A phenylalanine, with its flat, water-avoiding ring, is the most distinctive residue at this site on the target, the protein with UniProt accession A7UA95. The binder is an 80-residue miniprotein of strands and helices.

Target sequence: ASLSLLSISDLVPDLQFIFFWMSNAIEILYFIQQKSPAYMQTIELMDDKAGSKESLLSATISANEEAMTILEEVIMYTFQQCVYYITKTLYVVLPGLLDCNPFGTEPSSEQCRRAAGVCVCAVCVMPEAVRRVVSVFQTTSDLLQQYQVHSEIQSQMFAYLFFFTNVSLFNQLIDKGPARGWFQRSRVLQIQASVKILLDWAKGAGHNHLAQKFFAKFCSTVTILASPPQQLSQMSWKALCAEHPSLKPVQLHRILTQYQLMAELGPLPIWQPSSEDEAYIYRTVDLLESFENH

Starting binder sequence: SMTYYVIIRTDNPEDLERIAERLRELAREMGLRVEEVYREGDTLLVIIKGTPEQVERFRREVEEWLKSQGIDARVVVLEV

Computed backbone of the complex, before any changes:
Amino acid sequence: ASLSLLSISDLVPDLQFIFFWMSNAIEILYFIQQKSPAYMQTIELMDDKAGSKESLLSATISANEEAMTILEEVIMYTFQQCVYYITKTLYVVLPGLLDCNPFGTEPSSEQCRRAAGVCVCAVCVMPEAVRRVVSVFQTTSDLLQQYQVHSEIQSQMFAYLFFFTNVSLFNQLIDKGPARGWFQRSRVLQIQASVKILLDWAKGAGHNHLAQKFFAKFCSTVTILASPPQQLSQMSWKALCAEHPSLKPVQLHRILTQYQLMAELGPLPIWQPSSEDEAYIYRTVDLLESFENH
Amino acid sequence: SMTYYVIIRTDNPEDLERIAERLRELAREMGLRVEEVYREGDTLLVIIKGTPEQVERFRREVEEWLKSQGIDARVVVLEV
């Protein structure tokens, strides 16, 4: 039973309820905003025989402001609840991206012989670990579309989901990578391919710009780790910082240290931090990212 | 030009060296740049740079060659 609660599909009824109320609050807020100027203009045109026009204007302004404040609070609360449920599932499924093999998810040899009638099988099956992550994003997209949630709210939600994905994957790679062998060349190439599947989903769903912005730190990390040693060893510290501005000095230093070890490039430092960065490369308090970064 | 991962998996790993040699030859004939060739177990990963049109043609020719040789293999191309 508890394992079944790890699937996004098990949370859909709760999410539908929350999205329903969020969408209603947004629609009411939009209605007030659209109709308020016209109603205020009607009041302005009224004959002010008993001096009540100014009182009616004041009461209308106050009621609109109070209603808009309440609706904004409902939208914020329901947004936070959606994010809570979605990220709870996402937290559980994301680590699988670091352990899966996207290159090895082909059908059995019997399926290959039967499907092709020939010796070549072009069927590619998305790894289960990747499918679980993509399913969270796709289900979220489907629900937002089903309830016609305003595009600004949709963008904010996906921005946060990419941010969350970024922090979760980065922290696990840095924290557990040495012990789990995640810095080995073959593993890094597999991780890069798995991440590419998620990025392709983001592009096809119209969220490429959000992924580029909020998933940048993990993607930069994987890009560095996947670089051929001959190319990477020729880049200066300053060039790497310029190409990967999302990485803090302590983070870049740690990534390069692991790269040098796994690529067996010897014990001598290849990348010399700039003098201004030298003070920061050992700041371990800055190594891992916080999920609370707004 | 863009970077592509061409992943080939076979039930007969002894064929991987011949496959790798053919892929290098074909890429050279088509003007594609092979950045790296990685082998792990039954899997061959070839990293190439080229245009989408060049890589699609490359994929088709690799699949046709594998079929002509009777080699059981799965071919996946990923843009990276």

All structures and binding changes here are computed, not measured in the lab. Each variant is made from, and compared with, the best design so far, called the reference. The first reference is the starting binder, which has no reliable placement on the target. Residues numbered up to 80 below are the binder's, and those above 100, including that phenylalanine, F103, are the target's.

## Variant 1

Problem: T43->I removes a hydroxyl from strand 3, and V76->K puts a positive charge on strand 4. What follows?

Solution: Predicted binding stays just as poor. Neither design settles convincingly on the target, so there are no contacts to compare, and the reference stands.

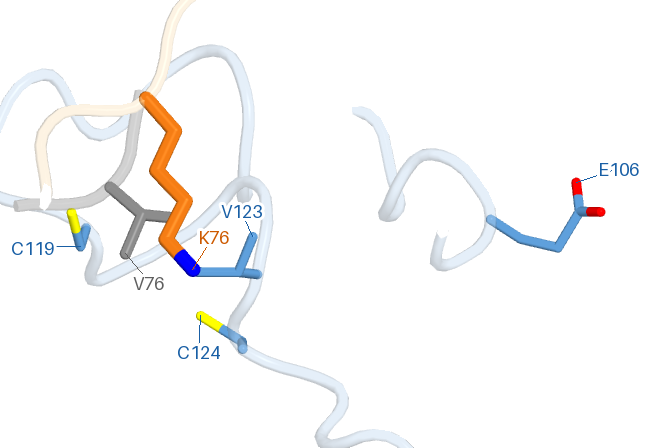
V76->K near target E106, C119, V123 and C124, with the old side chain gray, the new one orange and target residues blue. In every panel, a dashed line is a polar contact in that particular model; the text counts only contacts that most of the models share.

## Variant 2

Problem: R9->Y adds a ring to strand 1, while Y38->I removes one from strand 2. How does the trade fare?

Solution: It is predicted to be helpful, and this variant becomes the reference. The binder's placement remains uncertain, so contacts cannot explain the gain.

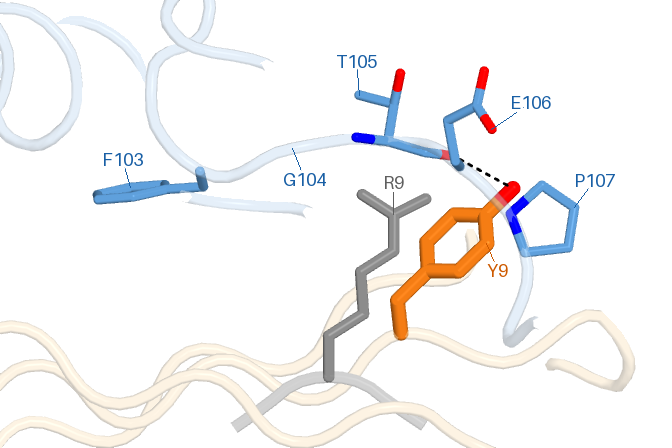
R9->Y beside target residues F103 through P107.

## Variant 3

Problem: What do two new aromatic side chains do, L45->W on strand 3 and R74->F on strand 4?

Solution: Together they are computed to be unfavorable and are dropped. With no dependable arrangement before or after, the cause is unclear.

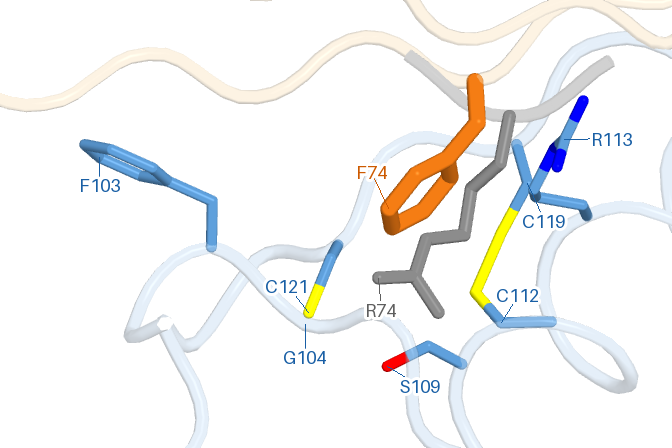
R74->F with target F103, G104, C119 and C121.

## Variant 4

Problem: Y9->R restores the arginine on strand 1, and L45->F swaps a branched chain on strand 3 for a ring. What is the effect?

Solution: The pair is predicted to boost binding greatly, and both changes carry forward. The binder now has a well-defined position. Its F45 rests against target F103, S186, L189 and Q190, while R9 touches target G104 and hydrogen-bonds to its backbone. The ring plausibly covers this partly hydrophobic patch better than leucine, though either change could contribute.

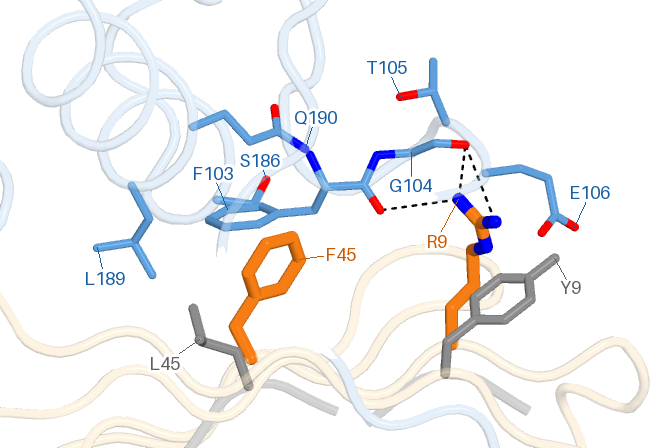
Y9->R and L45->F with target F103, G104, S186, L189 and Q190.

## Variant 5

Problem: I7->V trims a side chain on strand 1, and E36->Y replaces an acid on strand 2. Which way does binding move?

Solution: The changes are predicted to diminish binding, so neither is kept. V7 meets target F103 as I7 does. Y36 retains contact with target P228 and P229, but only leans on R185, where E36 forms a salt bridge. Losing that charge pair may outweigh new contacts elsewhere, such as binder I38 with target L189.

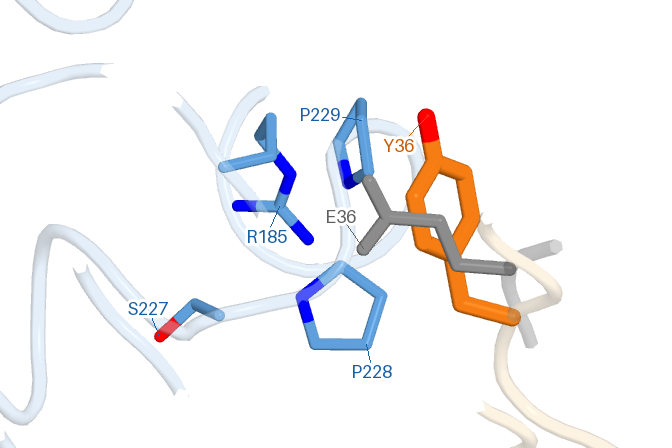
E36->Y with target R185, S227, P228 and P229.

## Variant 6

Problem: Suppose the rings are redistributed, with I7->F on strand 1 and F45->L and I47->Y on strand 3. What happens?

Solution: The combination is predicted to be very harmful and is discarded. In the reference, I7 touches target F103, I47 touches target L189, and F45 spans both. Reshaping all three leaves the binder without a clear placement, suggesting that this hydrophobic cluster depends on shape.

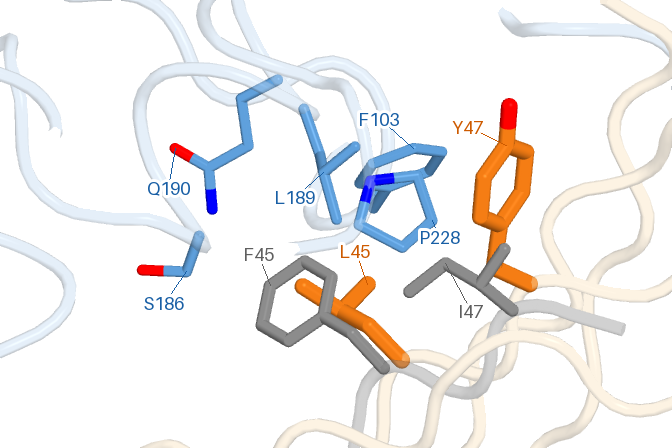
F45->L and I47->Y with target F103, S186, L189, Q190 and P228.

## Variant 7

Problem: What if I7->F and F45->L are made while I47 stays?

Solution: This is computed to be unfavorable, and the reference holds. The binder shifts, with F7 reaching target F103, S186 and Q190, while L45 keeps only S186 and L189. Binder I47 loses target L189, and R74 loses a salt bridge to target E106. A ring at 7 apparently cannot replace one at 45. The loss is smaller than in variant 6, implicating I47->Y in that background.

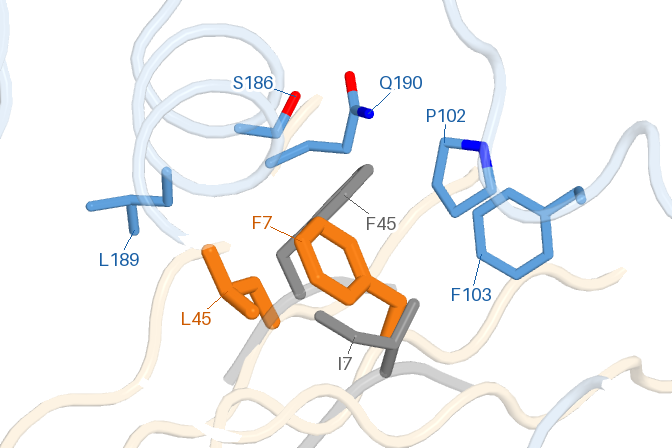
F45->L and I7->F with target P102, F103, S186, L189 and Q190.

## Variant 8

Problem: How does F45->L fare alongside I38->F, which places a ring on strand 2?

Solution: The pair is predicted to diminish binding sharply and is left behind. The reference sets I38 against target R185 and F45 against the patch around F103, but the variant cannot be placed reliably. Added bulk at 38, the missing ring at 45, or both may be responsible.

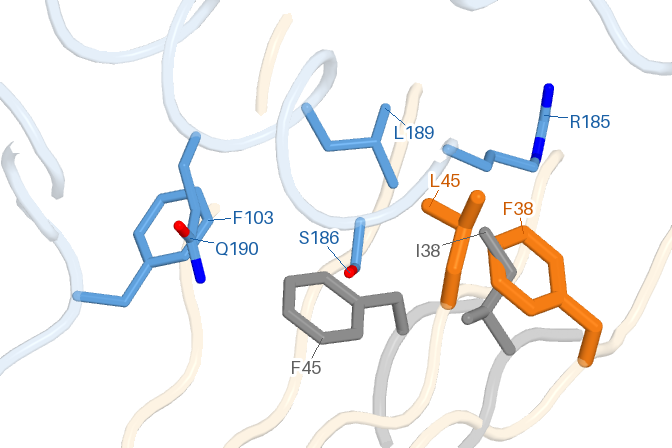
F45->L and I38->F with target F103, R185, S186, L189 and Q190.

## Variant 9

Problem: T43->Y and F45->Y put two tyrosines on strand 3. What comes of them?

Solution: They are computed to be favorable and enter the reference. T43 has no consistent partner, whereas Y43 lies against target F103 and hydrogen-bonds to N101. Y45 preserves the ring's contacts with target F103, S186 and L189 and adds a hydrogen bond to Q190. Tyrosine seems suited to a hydrophobic patch edged with amides, although the two contributions cannot be separated. Binder E35 also gains a hydrogen bond to target Q231.

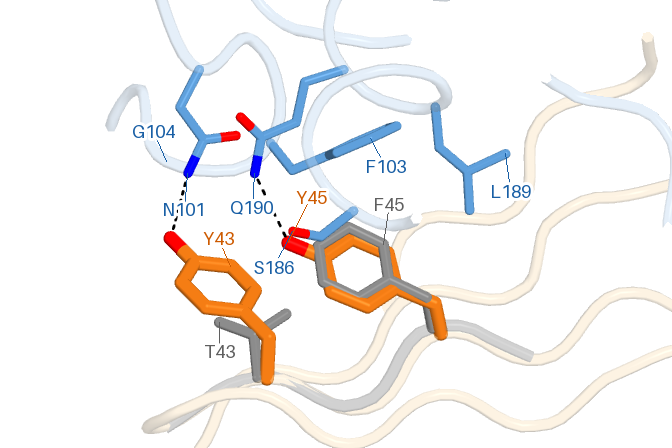
F45->Y and T43->Y with target N101, F103, S186, L189 and Q190.

## Variant 10

Problem: V76->W greatly enlarges a side chain on strand 4. How does the design respond?

Solution: This single change is predicted to be harmful, so valine stays. V76 only grazes target F103, C121, V123 and C124, while W76 presses on F103 and C121. Binder R9 and Y43 gain hydrogen bonds to the target backbone, but R74 loses one, E35 loses its bond to target Q231, and I47 parts from target L189. The bulky ring may disturb the wider fit.

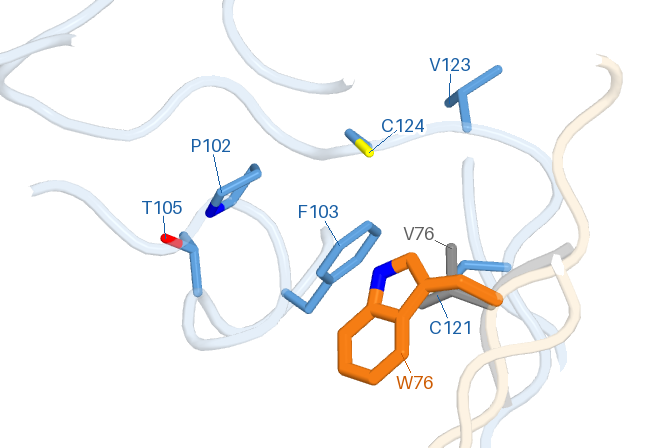
V76->W with target F103, C121, V123 and C124.

## Variant 11

Problem: E40->Q neutralizes a charge on strand 2, and Y45->L returns leucine to strand 3. What is the result?

Solution: It is computed to be strongly unfavorable, and the reference is unchanged. The binder shifts, and Q40 merely brushes target S186, to which E40 hydrogen-bonds. L45 still meets target F103 and L189, but lacks tyrosine's contact with S186 and bond to Q190. Every return to leucine so far accompanies a loss, pointing to the ring's value, though never in isolation.

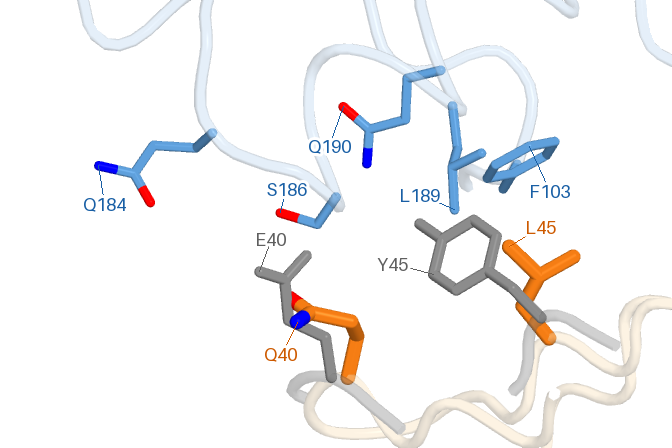
Y45->L and E40->Q with target F103, Q184, S186, L189 and Q190.

## Variant 12

Problem: Three side chains shrink: I7->V on strand 1, E40->T on strand 2 and K49->T on strand 3. What does this do?

Solution: The trio is predicted to boost binding and gives the new reference. V7 keeps the contact with target F103, T40 rests on target S186 in place of E40's hydrogen bond, and T49, like K49, hardly reaches target Q231. Binder V76 now sits against F103, while I47 loses target P228. These small differences do not clearly explain the gain, but E40's hydrogen bond appears dispensable.

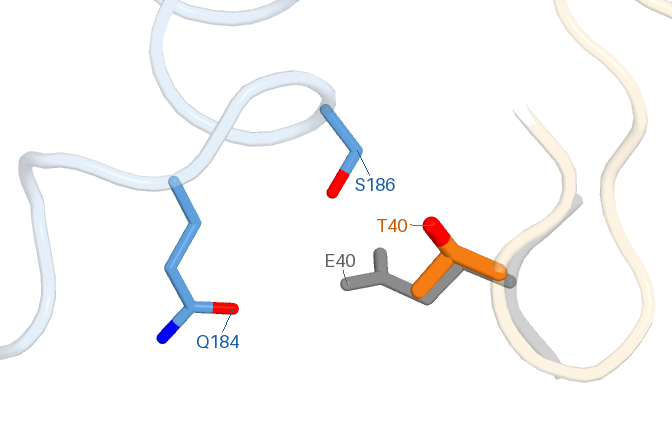
E40->T with target Q184 and S186.

## Variant 13

Problem: What happens when Y45->E and I47->R introduce opposite charges on strand 3?

Solution: They are predicted to be severely harmful and are not retained. Y45 and I47 both cover target L189, with Y45 also meeting F103, and without them the binder has no dependable placement. Burying charges against hydrocarbon is costly, which probably contributes.

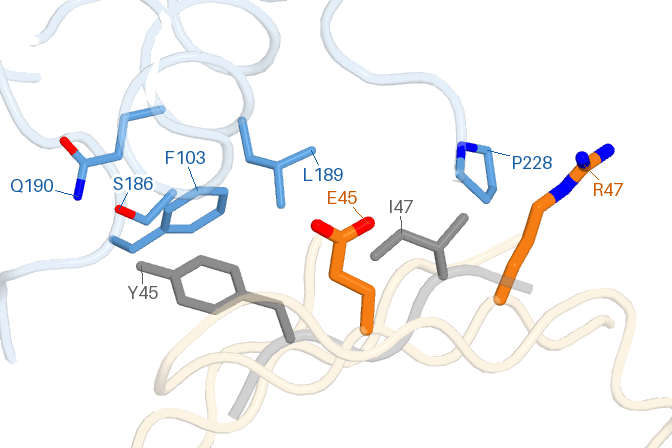
Y45->E and I47->R with target F103, S186, L189, Q190 and P228.

## Variant 14

Problem: L78->F puts a ring on strand 4. How does it compare?

Solution: The change is predicted to be harmless but neutral, so leucine remains. Both side chains touch target F103, C124, A193 and K196. F78 also reaches target I197 and V80 gains target Q192, while K67 loses target V118. Leucine seems to fill this spot well enough.

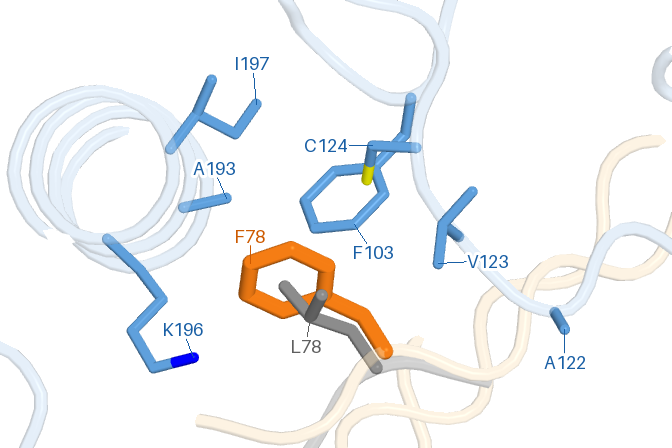
L78->F with target F103, C124, A193, K196 and I197.

## What the target wants

The best design is variant 12, predicted to bind far better than the start through a confidently modelled interface. Relative to the start, it carries I7->V, Y38->I, E40->T, T43->Y, L45->Y and K49->T.

Final binder sequence: SMTYYVVIRTDNPEDLERIAERLRELAREMGLRVEEVIRTGDYLYVIITGTPEQVERFRREVEEWLKSQGIDARVVVLEV

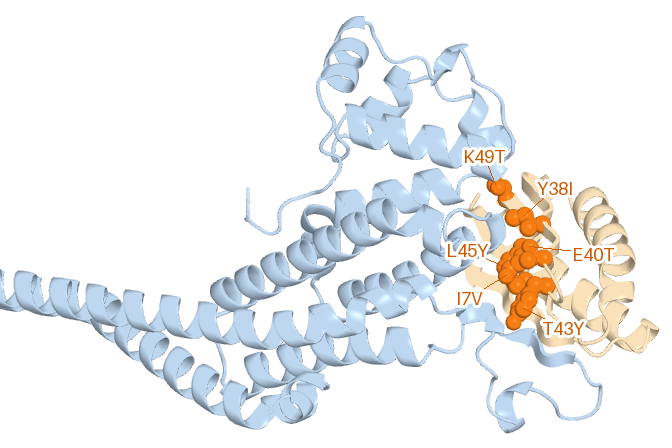
The final complex, with the target pale blue, the binder pale orange and side chains that differ from the start as orange spheres.

The predictions favor a hydrophobic sheet face over target F103 and L189. It centers on an aromatic ring at binder position 45, best seen as tyrosine paired with Y43, so that the two hydrogen-bond to target Q190 and N101, respectively. Around them sit Y5 and the modest aliphatic side chains V7, I38, I47, V76 and L78.

At one edge, they favor glutamate at 36 for a salt bridge with target R185, beside E35, which hydrogen-bonds to target Q231. At another, binder A73, V75 and V77 pair backbone to backbone with target G117, C119 and C121, while R59, E63, L66 and K67 on helix 2 cover target V118 and V120. No variant directly tests that pairing or that helix.

The predictions argue against charges at 45 and 47, leucine at 45, tyrosine at 47 and tryptophan at 76. Less certainly, they also disfavor rings at 7, 36 and 38.